The target was 1-deoxypentalenic acid 11-beta-hydroxylase from the PVC group, or possibly one domain of it.

Target sequence: MPAVDETTLTQYKNDGYVVVNEVLSAAELQKLRDRMTEISAGQVPSFPKDNIEYEPGSSVARKINQCAQHDEVFMAHATNPQILDVVESLIGPDIKLFGSQCFMKPPGGVEKPYHQDSAYFTIEPREIVTCWTALDNATIDNGCLWVIPGSHNGELLDHDQPWQVGDRVDMQVRAEQIDLAREVPNELAAGSCSFHHSMLLHRSGPNQTDQPRRGLAVHYMSSRSRWTAPSAEKPHYALLRGQEYEGCV

Starting minibinder: VSRRQRRRFFFKLHRRILELREAGAEDQLEAMVREFVAQPDDDDDDPFAHSDVLSTDEAIDIARRLLGMTPMERYRELMHIANDGDQYFPD

Folding the sequences together gives this model.
Amino acid sequence: MPAVDETTLTQYKNDGYVVVNEVLSAAELQKLRDRMTEISAGQVPSFPKDNIEYEPGSSVARKINQCAQHDEVFMAHATNPQILDVVESLIGPDIKLFGSQCFMKPPGGVEKPYHQDSAYFTIEPREIVTCWTALDNATIDNGCLWVIPGSHNGELLDHDQPWQVGDRVDMQVRAEQIDLAREVPNELAAGSCSFHHSMLLHRSGPNQTDQPRRGLAVHYMSSRSRWTAPSAEKPHYALLRGQEYEGCV
Amino acid sequence: VSRRQRRRFFFKLHRRILELREAGAEDQLEAMVREFVAQPDDDDDDPFAHSDVLSTDEAIDIARRLLGMTPMERYRELMHIANDGDQYFPD
Repeated sequence: MPAVDETTLTQYKNDGYVVVNEVLSAAELQKLRDRMTEISAGQVPSFPKDNIEYEPGSSVARKINQCAQHDEVFMAHATNPQILDVVESLIGPDIKLFGSQCFMKPPGGVEKPYHQDSAYFTIEPREIVTCWTALDNATIDNGCLWVIPGSHNGELLDHDQPWQVGDRVDMQVRAEQIDLAREVPNELAAGSCSFHHSMLLHRSGPNQTDQPRRGLAVHYMSSRSRWTAPSAEKPHYALLRGQEYEGCV
Repeated sequence: VSRRQRRRFFFKLHRRILELREAGAEDQLEAMVREFVAQPDDDDDDPFAHSDVLSTDEAIDIARRLLGMTPMERYRELMHIANDGDQYFPD
């Protein structure tokens, strides 16, 4: 097993994200695609139906929530040794699964405006890493991610501007706080992974093609992290490597 | 009540709360919530009774908490309660 090289770690520290190409074999990639299709079609009775979001009036799934928590094929991906070796190099040896999502950005699928994931997460320190895996080629035309390199070193911005398209309700940062001259596209070949810091400013563009763009996000945290939501009961988080700590997640 | 129905309930309730705040009429919160919970939700192909989501007292407690929150705190709270306390990750 090759160690994560120092260049990868340095890129993550400097830029707030790093790409590792060709992480999945063709077989692993196809297995994830097939499982997405099965769950979307209601062919996996054990998968909770409330975790599948569909396009209005459609059998086309848009999003599958907590996919690794509820499905062994996605859990096998979340625990892929190559992925966990990268995560370990970024956040240390004691790793818990914070969350996971499949995205099927359909043809005509809308953008997600600039945000920092830590605004949504009730976890401290703000050092969650997301492994975003391309299950289809992710390009500018079909709605790849865009990032502002180095923005993870800044402050958590106020996500106080409402955003809504159809039934989707969300939050965004003020447009004047985004230096668009610094944005770069994060295009990925299918089977490649992008790892990004939870303080990194990022967005996704619209899917202007006639094919879906499928992505799989897995959010990882150190077992030393603390839950900060006083009004909500802390969920159970699966330990993926290392050990747990009293008083932590 | 489905999670889609719960989301409609809570985002409509939140909109009513914001209207009260904008009008400077926060003292009318309880009355508004009692009226809201008593209503059906039938402006969609997926109708339901608001009273099937929460009791009036529960809705009043939630509305008071939401009124005191920042915009992002409200969003996180709304998504949490709309999903039956399950953790929800936005796009």

All structures and binding outcomes described here were predicted computationally, and none was measured in an experiment.

## Round 1: Q87P

Q87P improved predicted binding and was carried forward. In the binder's C-terminal tail, the glutamine had touched target F98 and hydrogen-bonded to target Y237, whereas proline rested on target P235. Elsewhere, binder L18 reached target P162 and binder E77 gained a hydrogen bond to target S231. The local exchange did not explain the gain, which may have come from these wider adjustments.

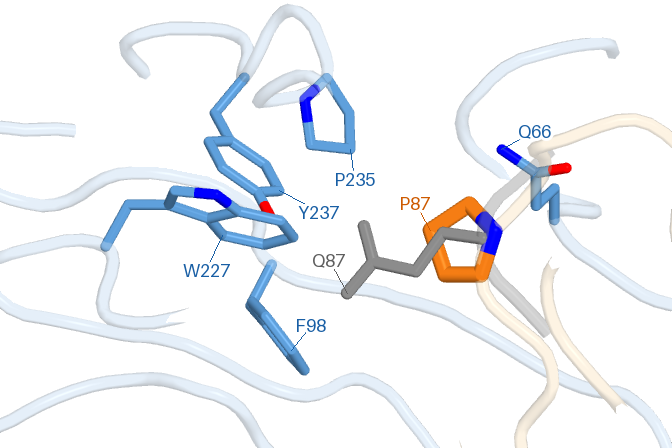
Q87P near target F98, P235 and Y237, with the old side chain in gray, the new one in orange and target residues in blue. The close-ups each come from a single predicted structure, whose polar contacts are dashed; only those that persist from model to model count as bonds in the text.

## Round 2: H14F+D86S+P90V

H14F+D86S+P90V ranked far worse than the best design so far and was dropped. Binder H14, in helix 1, had contacted target M171. In the tail, D86 had grazed target N51 and Q66, while P90 lay against target Y120 and D170. The variant could not be placed reliably on the target, and no single mutation could be blamed.

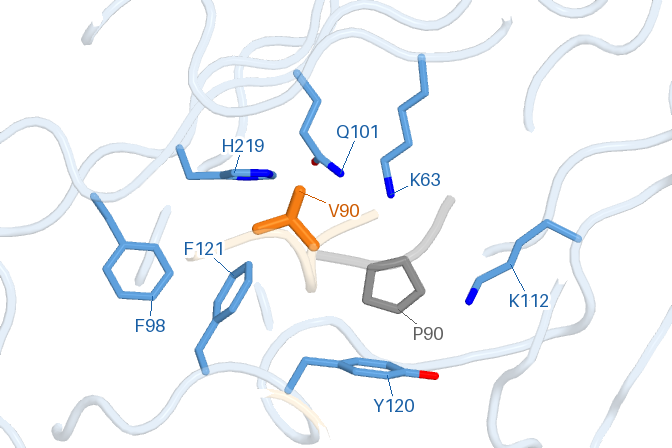
P90V, with the variant superimposed on the earlier pose, near target Q101, Y120 and F121.

## Round 3: F89V

With F89V, predicted binding was much weaker, so phenylalanine stayed. Its ring had nestled the tail against target F98, Q101 and F121. Valine kept a backbone hydrogen bond to target K63 but lost the one to Q101, along with the F98 contact, and the binder shifted. A small, branched side chain probably could not fill this aromatic pocket.

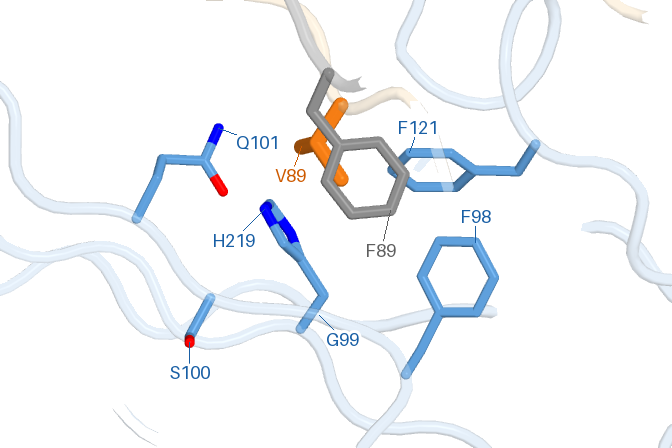
F89V among target F98, Q101, F121 and H219.

## Round 4: F11D

F11D was expected to reduce affinity sharply and was discarded. From helix 1, the phenylalanine had covered target P162, Q164 and V169. Aspartate only brushed V169, the pose moved, and binder L18 also left P162. This largely nonpolar patch seemed a poor match for a short, charged side chain.

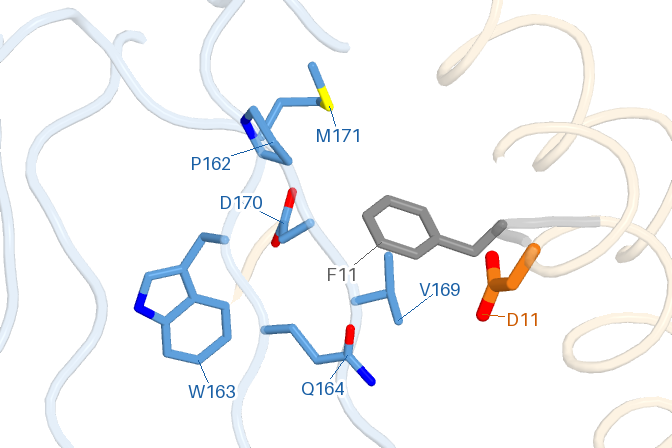
F11D beside target P162, Q164 and V169.

## Round 5: R4N+Y75L+Y88H

Predicted binding was greatly reduced by R4N+Y75L+Y88H, and none was kept. Binder R4, in helix 1, had formed a salt bridge with target D167. Binder Y75, in helix 4, had sat among target Y120, V169, D170 and M171, hydrogen-bonding to the V169 backbone. The tail's Y88 had made only glancing contacts. Asparagine lacks the charge and leucine the hydroxyl for those bonds, but with no dependable pose and simultaneous mutations, the cause stayed unresolved.

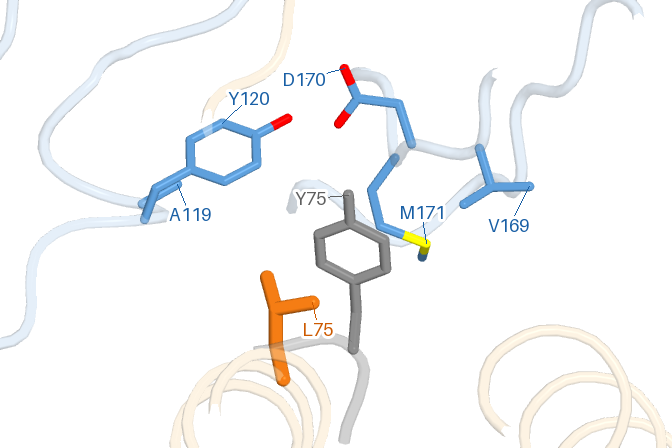
Y75L, with the variant overlaid on the earlier pose, near target Y120, V169 and M171.

## Round 6: D91V

D91V ranked far worse and was rejected. The binder's terminal aspartate had formed salt bridges with target R62, K63 and R168. Valine instead touched target K112, H115 and Y120, where its small nonpolar surface probably offered too little to replace the charge pairing.

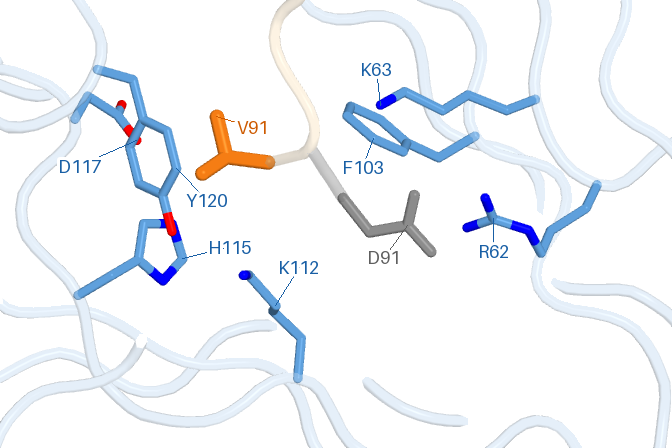
D91V with target R62, K63, K112, H115 and Y120.

## Round 7: R76W

R76W was expected to hurt binding badly and was not retained. In helix 4, arginine had hydrogen-bonded to the backbone of target A119 and leaned on target Y120 and T122. No trustworthy pose emerged with tryptophan. Its rigid, bulky ring may not have fitted where a flexible chain had.

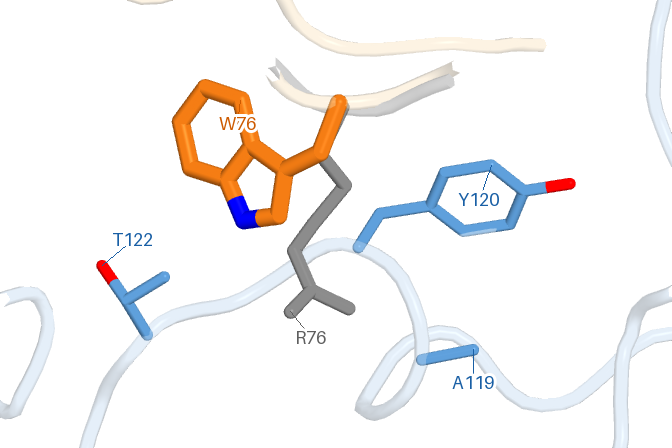
R76W near target A119, Y120 and T122.

## Round 8: R7N

R7N made predicted binding much weaker, and arginine stayed. This helix 1 residue had formed a salt bridge with target E53, whereas asparagine found no lasting partner. The loss of reach, positive charge or both may have been responsible.

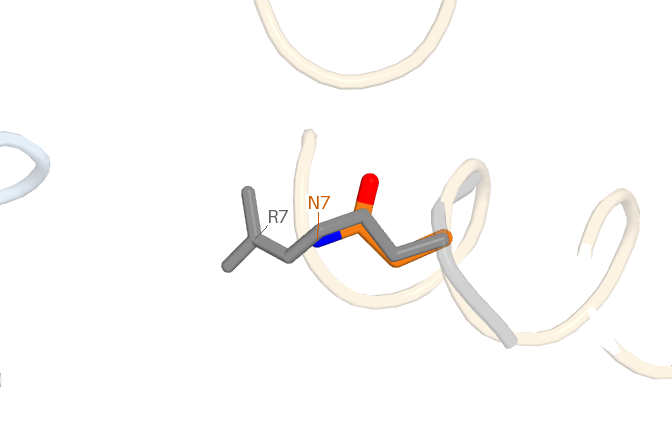
R7N, with the old binder superimposed on the new pose and no target residue near enough to draw.

## Round 9: M79Q

M79Q ranked far worse and was set aside. At this helix 4 position, both side chains merely skimmed target V169, so direct contacts did not explain the result. Binder R7 lost its salt bridge to target E53, and binder F11 left target P162 and Q164. Methionine may therefore have helped to position helix 1.

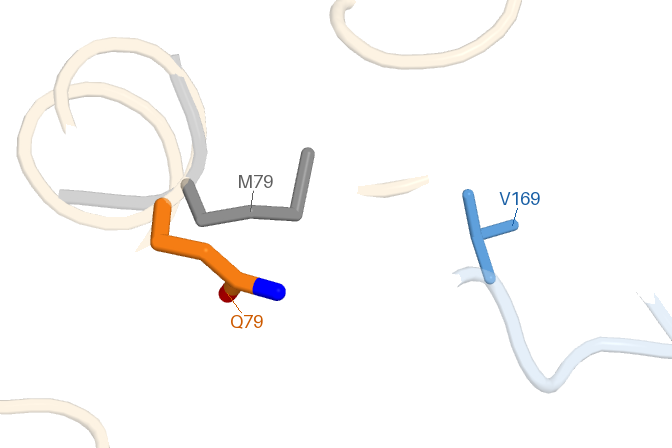
M79Q next to target V169.

## Round 10: R76N

R76N was expected to enhance affinity and gave the new best design so far. Asparagine preserved the hydrogen bond from helix 4 to the backbone of target A119, while giving up contact with target Y120 and T122. Together with the tryptophan result, this suggested that the polar bond mattered more than bulk, although no new contact accounted for the gain.

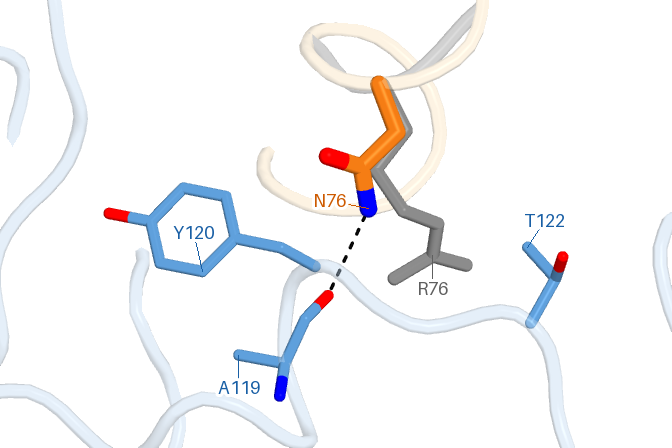
R76N alongside target A119, Y120 and T122.

## Round 11: R15L+L54V+P87Q

Predicted binding was stronger with R15L+L54V+P87Q, and all three were carried forward. In helix 1, R15 had hardly reached target P162 and Q164, whereas leucine settled onto P162, a suitably nonpolar partner. Binder loop position 54 had no stable target contact before or after.

The tail's restored Q87 hydrogen-bonded to target Y237 and the backbone of target F98. Since removing this glutamine had been favored in round 1, L15 was a plausible source of the gain, but no variant isolated it.

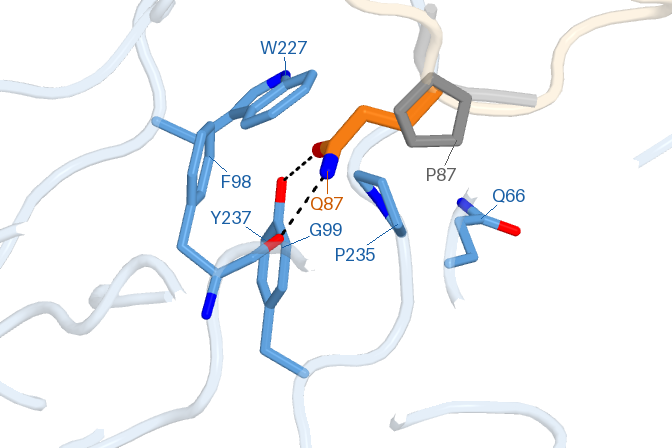
P87Q among target F98, P235 and Y237.

## Round 12: R4K+M72Q+D91G

R4K+M72Q+D91G reduced predicted binding and was dropped. Binder K4 maintained the salt bridge to target D167. In helix 4, Q72 gained a hydrogen bond to the backbone of target A119 but lost methionine's contact with target M171. The terminal glycine gave up the salt bridges to target R62, K63 and R168. Either loss could have contributed.

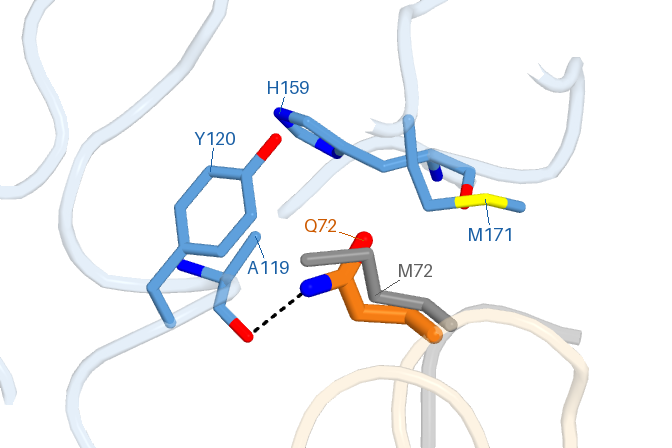
M72Q with target A119, Y120, H159 and M171.

## Round 13: R7K+F11Y+M69W

Predicted binding was essentially unchanged by R7K+F11Y+M69W, so the set was not adopted. Binder K7 lost the salt bridge to target E53, touching target V169 and approaching the like-charged target R62. Binder Y11 stayed on V169 and hydrogen-bonded to the backbones of target W163 and D170. In a binder loop, W69 contacted target P230 as methionine had. Gains and losses may have cancelled, or each mutation may have mattered little.

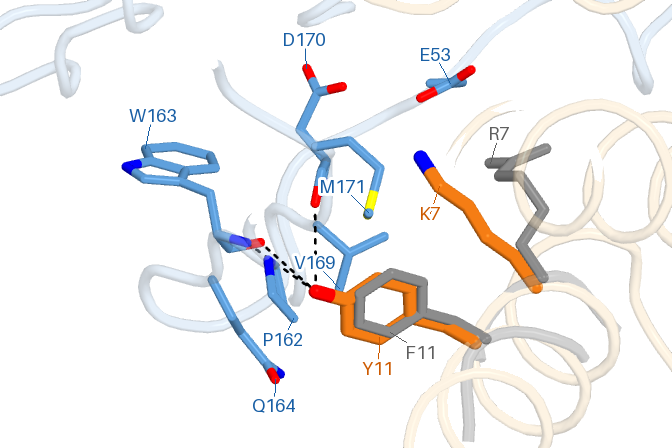
F11Y and R7K near target E53, W163, V169 and D170.

## Round 14: P90H

P90H ranked worse, and proline remained in the tail. Histidine kept the backbone hydrogen bond to target Q101 and added hydrogen bonds to target H115 and D117. However, binder F89 lost its packing against target Y120, as did binder D91 against target R168. Proline's rigidity may have been worth more than the added bonds.

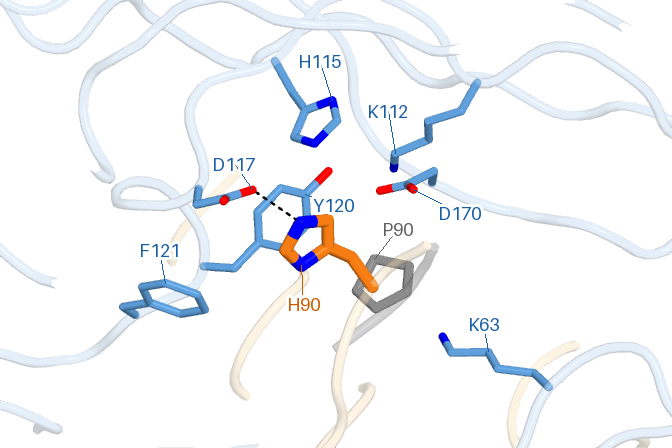
P90H beside target H115, D117, Y120 and F121.

## Round 15: F11R+M72L+Q87M

F11R+M72L+Q87M was expected to reduce affinity greatly and was discarded. Binder R11 held on to target V169 but not P162 or Q164, while binder L72 kept all of methionine's partners. In the tail, M87 exchanged hydrogen bonds with target F98 and Y237 for contacts with target T122 and W227. Binder R3 and R4 also lost their salt bridges. The thinner packing at position 11 echoed F11D, though its share of the effect was unknown.

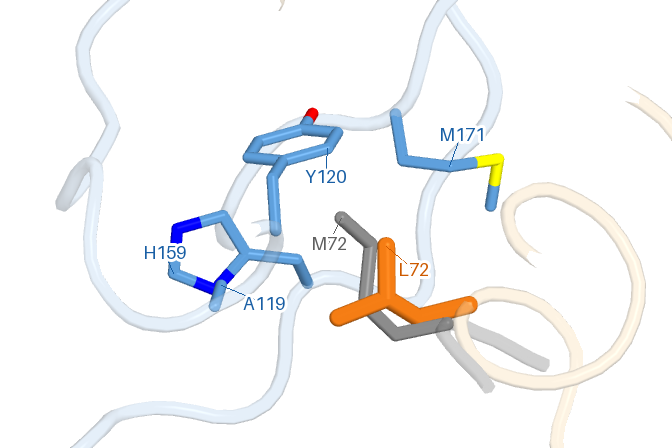
M72L among target A119, Y120, H159 and M171.

## Round 16: D91F

D91F ranked about the same, and aspartate was retained. The terminal phenylalanine lost the salt bridges to target R62, K63 and R168, but lay against target D117, Y120 and F121, with a backbone hydrogen bond to K63. Unlike valine, the large ring apparently packed well enough to compensate.

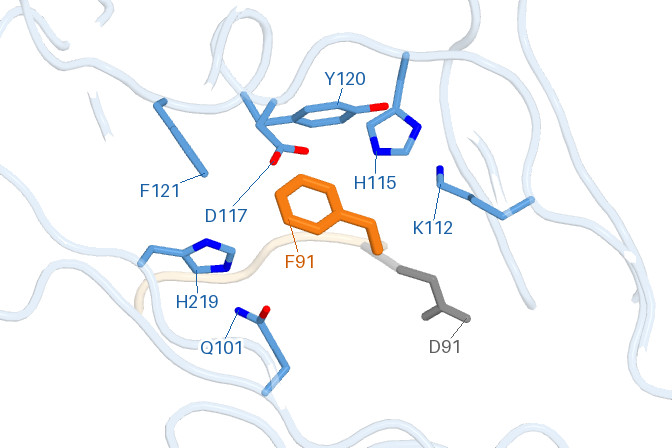
D91F near target D117, Y120 and F121.

## The final design

The best design overall came from round 11 and ranked far better than the start. It carried R15L+L54V+R76N, with position 87 back at its original glutamine.

Final sequence: VSRRQRRRFFFKLHLRILELREAGAEDQLEAMVREFVAQPDDDDDDPFAHSDVVSTDEAIDIARRLLGMTPMERYNELMHIANDGDQYFPD

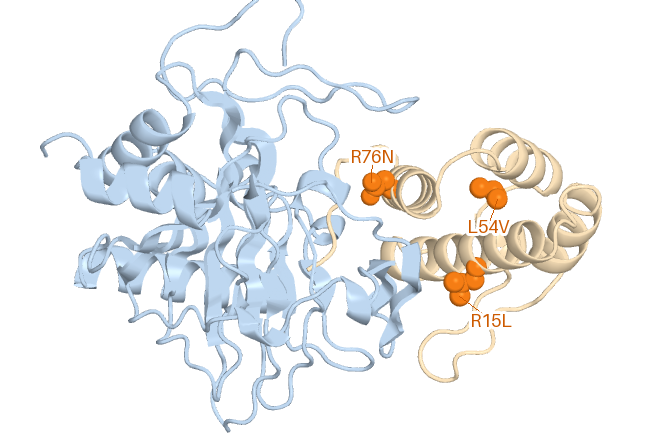
The final complex, with the target in pale blue, the binder in pale orange and side chains that differ from the start as orange spheres.

## What this target wants from a binder

In helix 1, the predictions favored an aromatic residue at position 11 over the target patch around P162 and V169, with binder L15 and L18 alongside. Long, basic side chains suited the nearby acids: binder R3 paired with target D50, R7 with target E53, and R4 and R8 with target D167.

In helix 4, the favored design placed M72 and Y75 against target Y120 and M171, with a compact hydrogen-bond donor at position 76 for the backbone of target A119. Binder M79 appeared worth keeping despite its slight contact.

In the tail, the predictions favored phenylalanine at 89 against target F98 and F121, followed by proline at 90. Binder position 87 accommodated glutamine or proline, and position 91 accepted either aspartate for charge pairing or phenylalanine for packing.

The predictions argued against charge at binder position 11, a short neutral residue at 7, a bulky ring at 76, glutamine at 79, histidine at 90, and valine at 89 or 91.